# Mutational analysis of a nanobody designed against a Fis-like protein

The target is a putative Fis-like DNA-binding protein from Moraxella: MMTPTPPIQETTPLHDEVKKAVESYLMHLNGENTTSMYEIFLHEFEKPLLVAVMKHTRNNQSKAAQMLGLNRGTLRTKLKTHGLL

The starting binder is a nanobody (VHH) of 126 residues: QVQLQESGGGLVQAGGSLRLSCAASGRTTSTEFMGWYRQAPGKEREFVATIGFFGSTNYADSVKGRFTISRDNAKNTVYLQMNSLKPEDTAVYYCAAGRYPPEGTPVYDLSNVAYWGQGTQVTVSS

Structure prediction before any mutation:
């Protein structure tokens, strides 16, 4: 006697979303030269990551740095860059 | 070179709404972020809201919950929806564009703005 398999909830893989964003940005450039793509995407990725981890640790910077694998000075510089203190 | 053209300013009663628009023309790589800043008489220019190419936003505490920034990349246009306006919001509003800084300062810091619009007056009467 077989039980029904529960429905599989499909999620979009993160790497596919990044690829889509990169391709969209390259199309938007329309042949312009760029020297800052790494910084643009790093900035856009970093902010939601930092927000989520800081919320999780209730603004405990030492614990957040440990979770992120960053030294505390590096974390503080990134928080300042994103206006998160 | 980038040129920024604001529109939508005017006179409005307290509690009212206005929508500002800013169209950018020229080099796309110089508009990695866009935003709005404002300057009241006798005060320094201050950050209001910014938005990145992919929709990452920042808001000044004084406007959070009342103002919404949005961006249409196909039109190279940024918008500021201003609701629940107060007399304290009276200022010249400037469209701004720039590139992401490498690190250490927030993207909305005035030092990161490379291009300014001419400004549009918003006056909120009581």
């Amino acid at each position: 006697m077989m039980t029904p398999t529960p429905p599989i909830q499909e999620t979009t893989p993160l790497h596919d979303e990044v690829k889509k964003a990169v391709e969209s940005y390259l199309m938007h450039l329309n042949g312009e030269n760029t020297t800052s793509m790494y910084e643009i995407f790093l900035h856009e990725f970093e902010k939601p990551l930092l927000v989520a981890v800081m919320k999780h640790t209730r603004n405990n910077q030492s614990k957040a740095a440990q979770m992120l694998g960053l030294n505390r000075g590096t974390l503080r510089t990134k928080l300042k860059t994103h206006g998160l203190l | 070179q980038v040129q920024l053209q604001e529109s939508g300013g005017g006179l409005v009663q307290a509690g009212g709404s206005l929508r500002l628009s800013c169209a950018a023309s020229g080099r796309t790589t110089s508009t990695e972020f866009m935003g709005w800043y404002r300057q009241a008489p006798g005060k320094e220019r201050e950050f209001v809201a910014t938005i990145g190419f992919f929709g990452s936003t920042n808001y000044a505490d004084s406007v959070k919950g009342r103002f919404t920034i949005s961006r249409d990349n196909a039109k190279n246009t940024v918008y500021l929806q201003m609701n629940s306006l107060k007399p304290e919001d009276t200022a010249v509003y400037y469209c701004a564009a720039g590139r992401y800084p490498p690190e250490g300062t927030p993207v909305y810091d005035l030092s990161n703005v490379a291009y300014w619009g001419q400004g549009t007056q918003v006056t909120v009467s009581s």

The site is mostly helical. In the starting complex, the binder's CDR1 loop meets target residues H28 to I40. CDR2 lays F53 and F54 against a patch that includes target A21, Y25, I40 and F41, and also reaches E44 and K47. CDR3 extends from target S36, I40 and H43 to T81 and G83. Numbering is sequential along each chain and follows no antibody scheme. All structures and effects on binding are computed, so they are plausible estimates rather than measurements.

Each variant is compared with the baseline, the best design up to that point.

## CDR1 and the surface around target H28

E32I replaces a CDR1 glutamate that hydrogen-bonds to target S36 and rests against I40. The variant is predicted to bind more weakly and is set aside. No reliable pose emerges, so its contacts cannot be read, but isoleucine's inability to form a side-chain hydrogen bond may contribute.

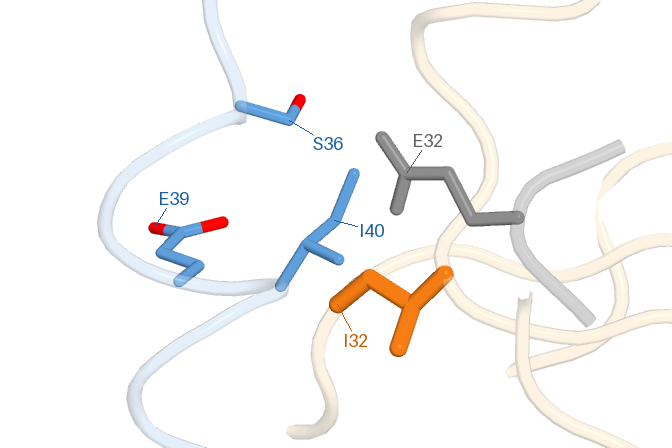
E32I near target S36, E39 and I40, with the old side chain in gray, the new one in orange and target residues in blue. Only one of the repeated predictions is pictured each time, with dashes for its possible hydrogen bonds; the text follows the consensus of the predictions, so the two can differ.

F53M changes a CDR2 ring that lies against target Y25 and H28. Predicted binding is essentially unchanged, and F53 stays. Methionine keeps the Y25 contact, loses H28 and makes a backbone hydrogen bond to target E44. A flexible hydrophobic chain can apparently stand in for the ring.

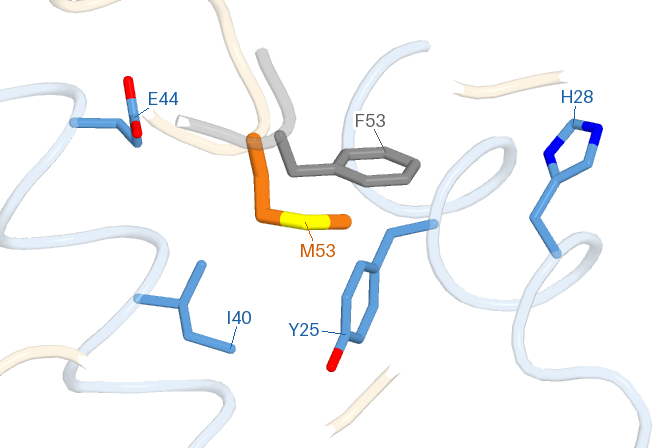
F53M with target Y25, H28, I40 and E44.

T28A alters a CDR1 threonine that touches target H28 and hydrogen-bonds to target E32 through both backbone and side chain. The variant comes out level in the prediction and is not adopted. Alanine keeps the backbone bond and contacts target H28 and L29, while binder F53 picks up target S24. The hydroxyl seems dispensable, or else the added packing offsets its loss.

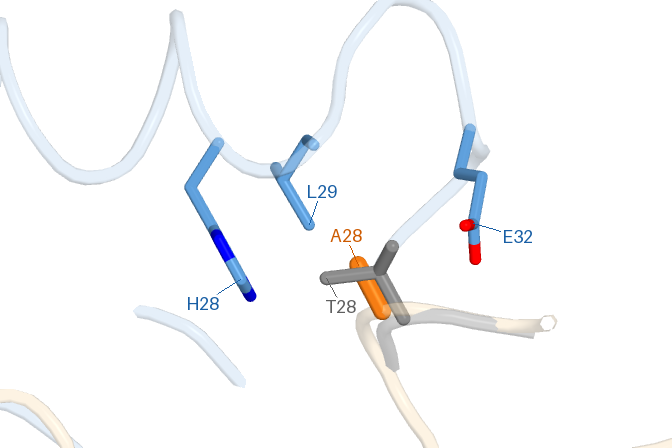
T28A with target H28, L29 and E32.

R27L replaces the neighbouring arginine, which only grazes target E32. It underperforms in silico, so R27 remains. The complex cannot be placed with confidence, and so marginal an original contact does not explain the result.

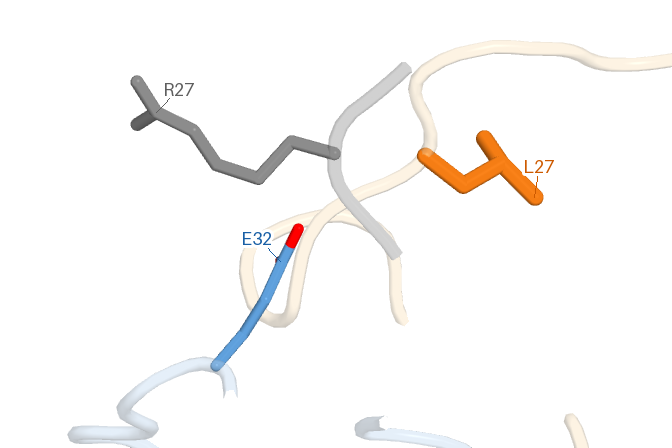
R27L beside target E32.

## The CDR3 backbone at target T81

G104I puts a branched side chain on a CDR3 glycine whose backbone hydrogen-bonds to target T81. The mutation is predicted to diminish binding and is dropped. There is no dependable pose to inspect, but the loop may need the small size of glycine or a backbone conformation that isoleucine adopts poorly.

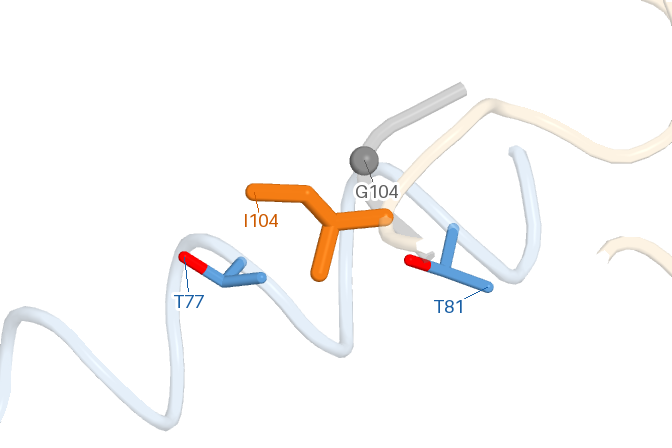
G104I with target T77 and T81.

V107Y enlarges a CDR3 residue joined to target T81 by a hydrogen bond between the two backbones. Predicted binding holds steady, and valine is retained. Tyrosine makes the same bond, which suggests that this position contributes mainly through its main chain.

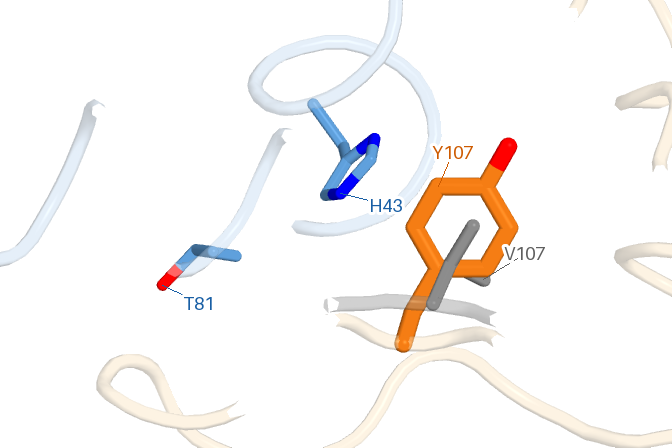
V107Y with target H43 and T81.

## CDR2 and CDR3 between target E44 and H82

N58W replaces a CDR2 asparagine that hydrogen-bonds to target K47. The variant is predicted to bind more tightly and becomes the baseline. Tryptophan lies against target H43 and K47 and hydrogen-bonds to the backbone of H82. Elsewhere, binder F33 gains contact with target H43, and binder P106 with target K80. The indole probably suits this spot because it can cover a histidine ring and the aliphatic stem of a lysine while still donating a hydrogen bond.

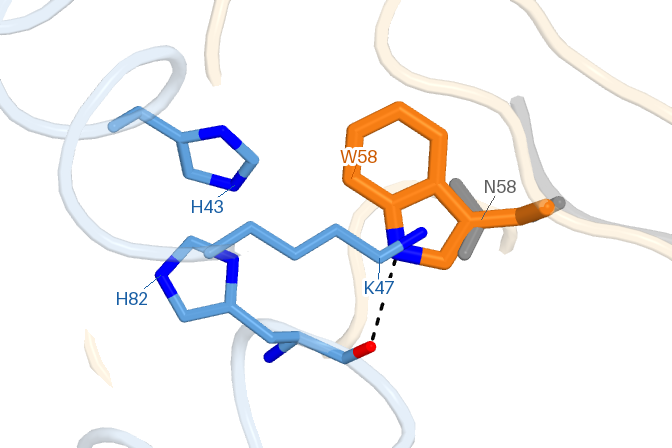
N58W with target H43, K47 and H82.

S56T adds a methyl group to a CDR2 serine that hydrogen-bonds to target E44. It comes out ahead in the prediction and is carried forward with W58. Threonine bonds to both the side chain and backbone of E44 and nestles against E44 and K47. Binder T29, F53 and F54 gain packing, although F33 leaves target H43, W58 loses its bond to the H82 backbone, and binder N73 loses a backbone bond to target H28. The likely advantage is that the methyl fills space while the hydroxyl remains available.

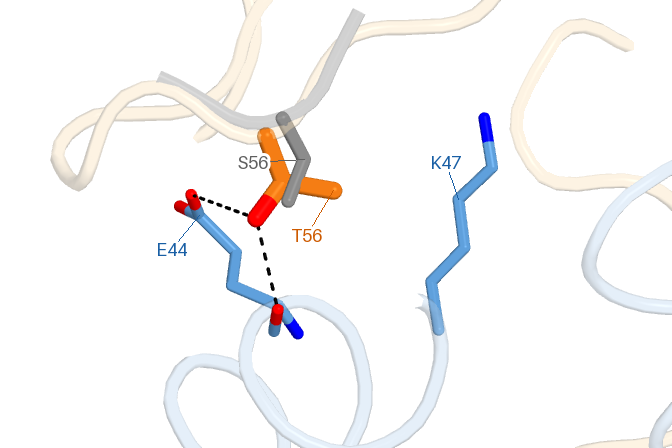
S56T with target E44 and K47.

T105S removes a methyl group from a CDR3 residue that just brushes target T81. The prediction shows no appreciable change, and the baseline stands. Serine makes only glancing contact with target K80 and T81, consistent with a peripheral position.

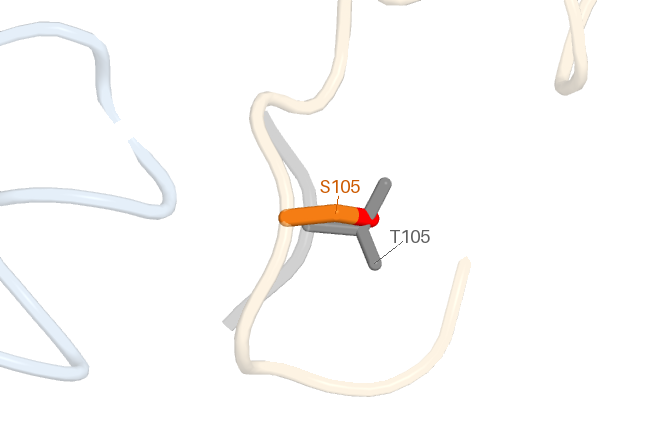
T105S in the binder's CDR3.

T56Y puts an aromatic ring in place of the threonine that bonds to target E44 and sits against E44 and K47. The variant is predicted to bind far worse, so T56 is kept. Tyrosine retains a backbone bond to E44, but its side chain lies against target H43, K47 and H82, hydrogen-bonding to H82. Among other shifts, binder F53 loses target S24 and binder F54 loses target I40. The new contacts apparently cannot replace the close bonding to E44 that the short hydroxyl side chains of serine and threonine provide.

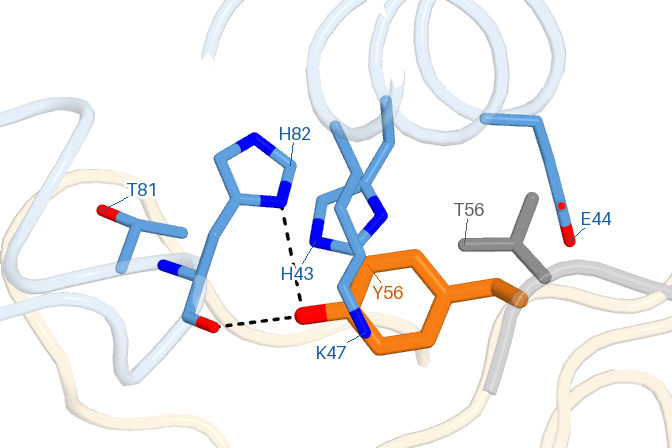
T56Y with target H43, E44, K47, T81 and H82.

T57D introduces a negative charge at a CDR2 position whose backbone hydrogen-bonds to target K47. It performs like the baseline in silico and is not taken up. The backbone bond persists, no salt bridge to the lysine appears, and binder T56 loses a hydrogen bond to target E44. A nearby opposite charge seems to offer little unless the side chains meet.

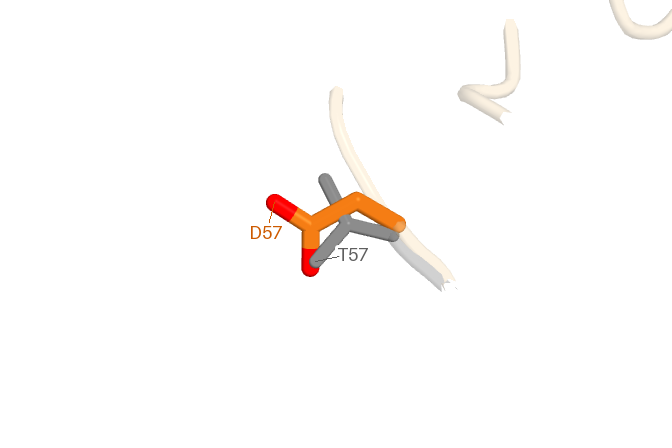
T57D in the binder's CDR2.

## Loop residues flanking binder F54 and Y100

G98Q adds a side chain near the base of CDR3, where glycine has no consistent contact with the target. The mutation is predicted to boost binding and joins T56 and W58 in the baseline. Glutamine makes no lasting target contact either. However, binder P101 now meets target T81, binder E32 moves from target S36 and I40 to Y25, and binder T29 loses target T34. The effect is presumably indirect, perhaps through a change in the shape or flexibility of CDR3.

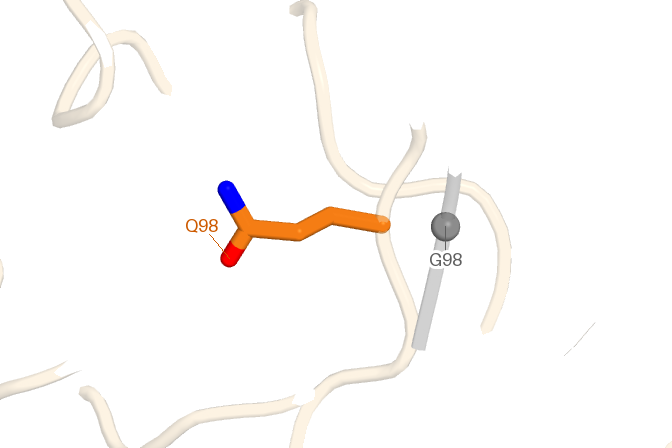
G98Q in the binder's CDR3.

F53N places a small polar amide where the CDR2 ring now covers target S24, Y25 and H28 and the backbone bonds to E44. The variant comes out behind in the prediction and is discarded. Asparagine keeps only Y25 and the backbone bond. Binder T28 and Y100 also lose contacts, despite gains at binder T29, E32 and F33. Since methionine is tolerated on an earlier baseline without touching H28, hydrophobic bulk probably matters more here than the ring itself.

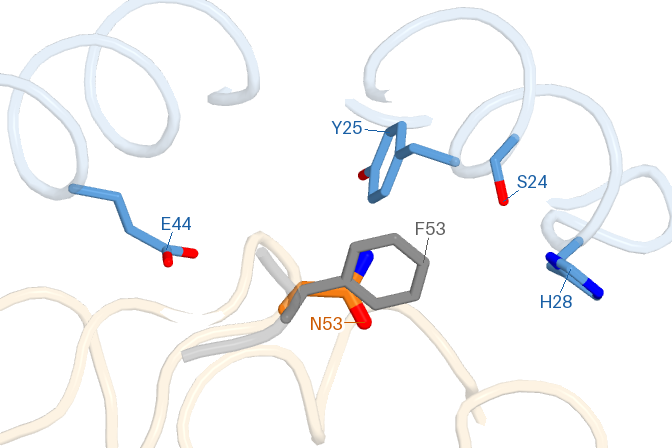
F53N with target S24, Y25, H28 and E44.

G55S changes a CDR2 glycine whose backbone hydrogen-bonds to target E44. Predicted binding is about the same, and glycine stays. Serine only skims E44, and binder F53 loses target S24. Neither lost interaction appears essential.

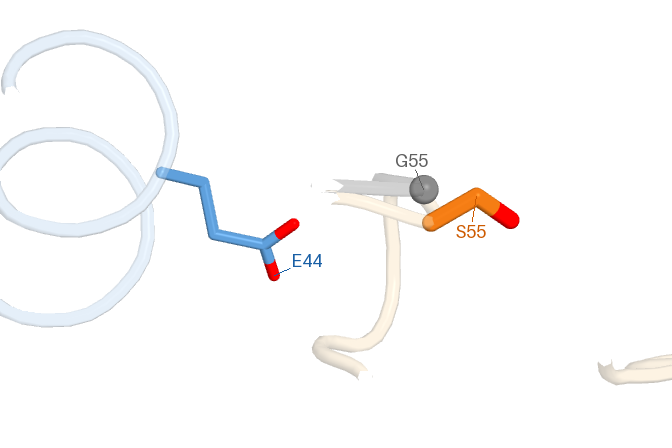
G55S beside target E44.

P106G removes a CDR3 proline ring that leans on target K80. The variant is predicted to bind more weakly, leaving the baseline as it is. Glycine has no stable target contact, and binder Y100 loses its packing against target I40 and H43 and its hydrogen bond to E44, while binder E32 and F33 gain contacts nearby. Losing K80 and loosening the loop are both plausible causes.

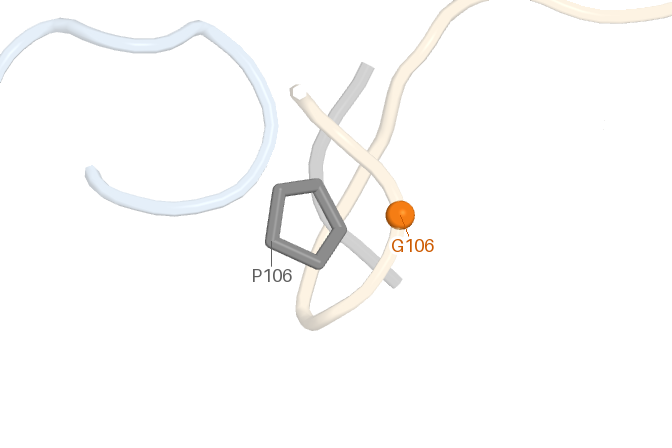
P106G, with the old binder superimposed on the new pose.

P106N exchanges the same proline, again in contact with target K80, for asparagine. This variant matches the baseline in silico and is not adopted. Asparagine rests against target K80 and T81, and binder T29, E32 and F33 gain contacts. Binder Y100 again loses interactions with target I40 and E44, so those losses alone are unlikely to explain the glycine result. The comparison instead points to a side chain that reaches K80, or a backbone less flexible than glycine's.

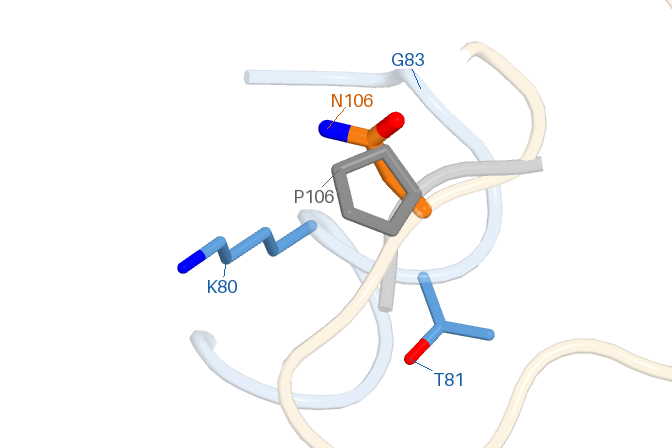
P106N with target K80, T81 and G83.

## The interface as a whole

The best design combines S56T, N58W and G98Q. It has a confidently modelled interface and is predicted to bind far better than the starting nanobody.

Its sequence is: QVQLQESGGGLVQAGGSLRLSCAASGRTTSTEFMGWYRQAPGKEREFVATIGFFGTTWYADSVKGRFTISRDNAKNTVYLQMNSLKPEDTAVYYCAAQRYPPEGTPVYDLSNVAYWGQGTQVTVSS

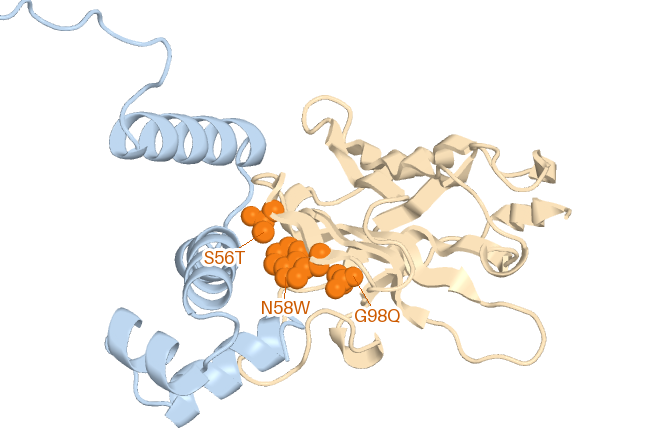
The final complex, with the target in pale blue, the binder in pale orange and the side chains of binder T56, W58 and Q98 as orange spheres.

The predictions favor a binder that surrounds target E44 with hydrogen bonds and flanks it with large nonpolar side chains. The backbone of binder residues 53 to 56 and the side chains of T56 and Y100 supply those bonds. Position 56 does best with a small hydroxyl-bearing residue, threonine ahead of serine. Position 53 suits phenylalanine or methionine against target Y25, and position 58 favors tryptophan against target K47 and H82. Binder F54 and Y100 cover much of the helical surface, although neither is tested by mutation.

Around this core, the modelled interface holds target T81 through the backbones of binder G104 and V107, and pairs binder E103, also untested, with target K78. It favors glutamine over glycine at position 98 and accepts proline or asparagine at 106. The substitutions tried at binder positions 28, 55, 57, 105 and 107 make little predicted difference.

Above all, the predictions disfavor a bulky ring at position 56. They also argue against a small polar residue at 53, glycine at 106, and aliphatic replacements for binder R27, E32 or G104, though the structural reasons at these last three positions remain uncertain.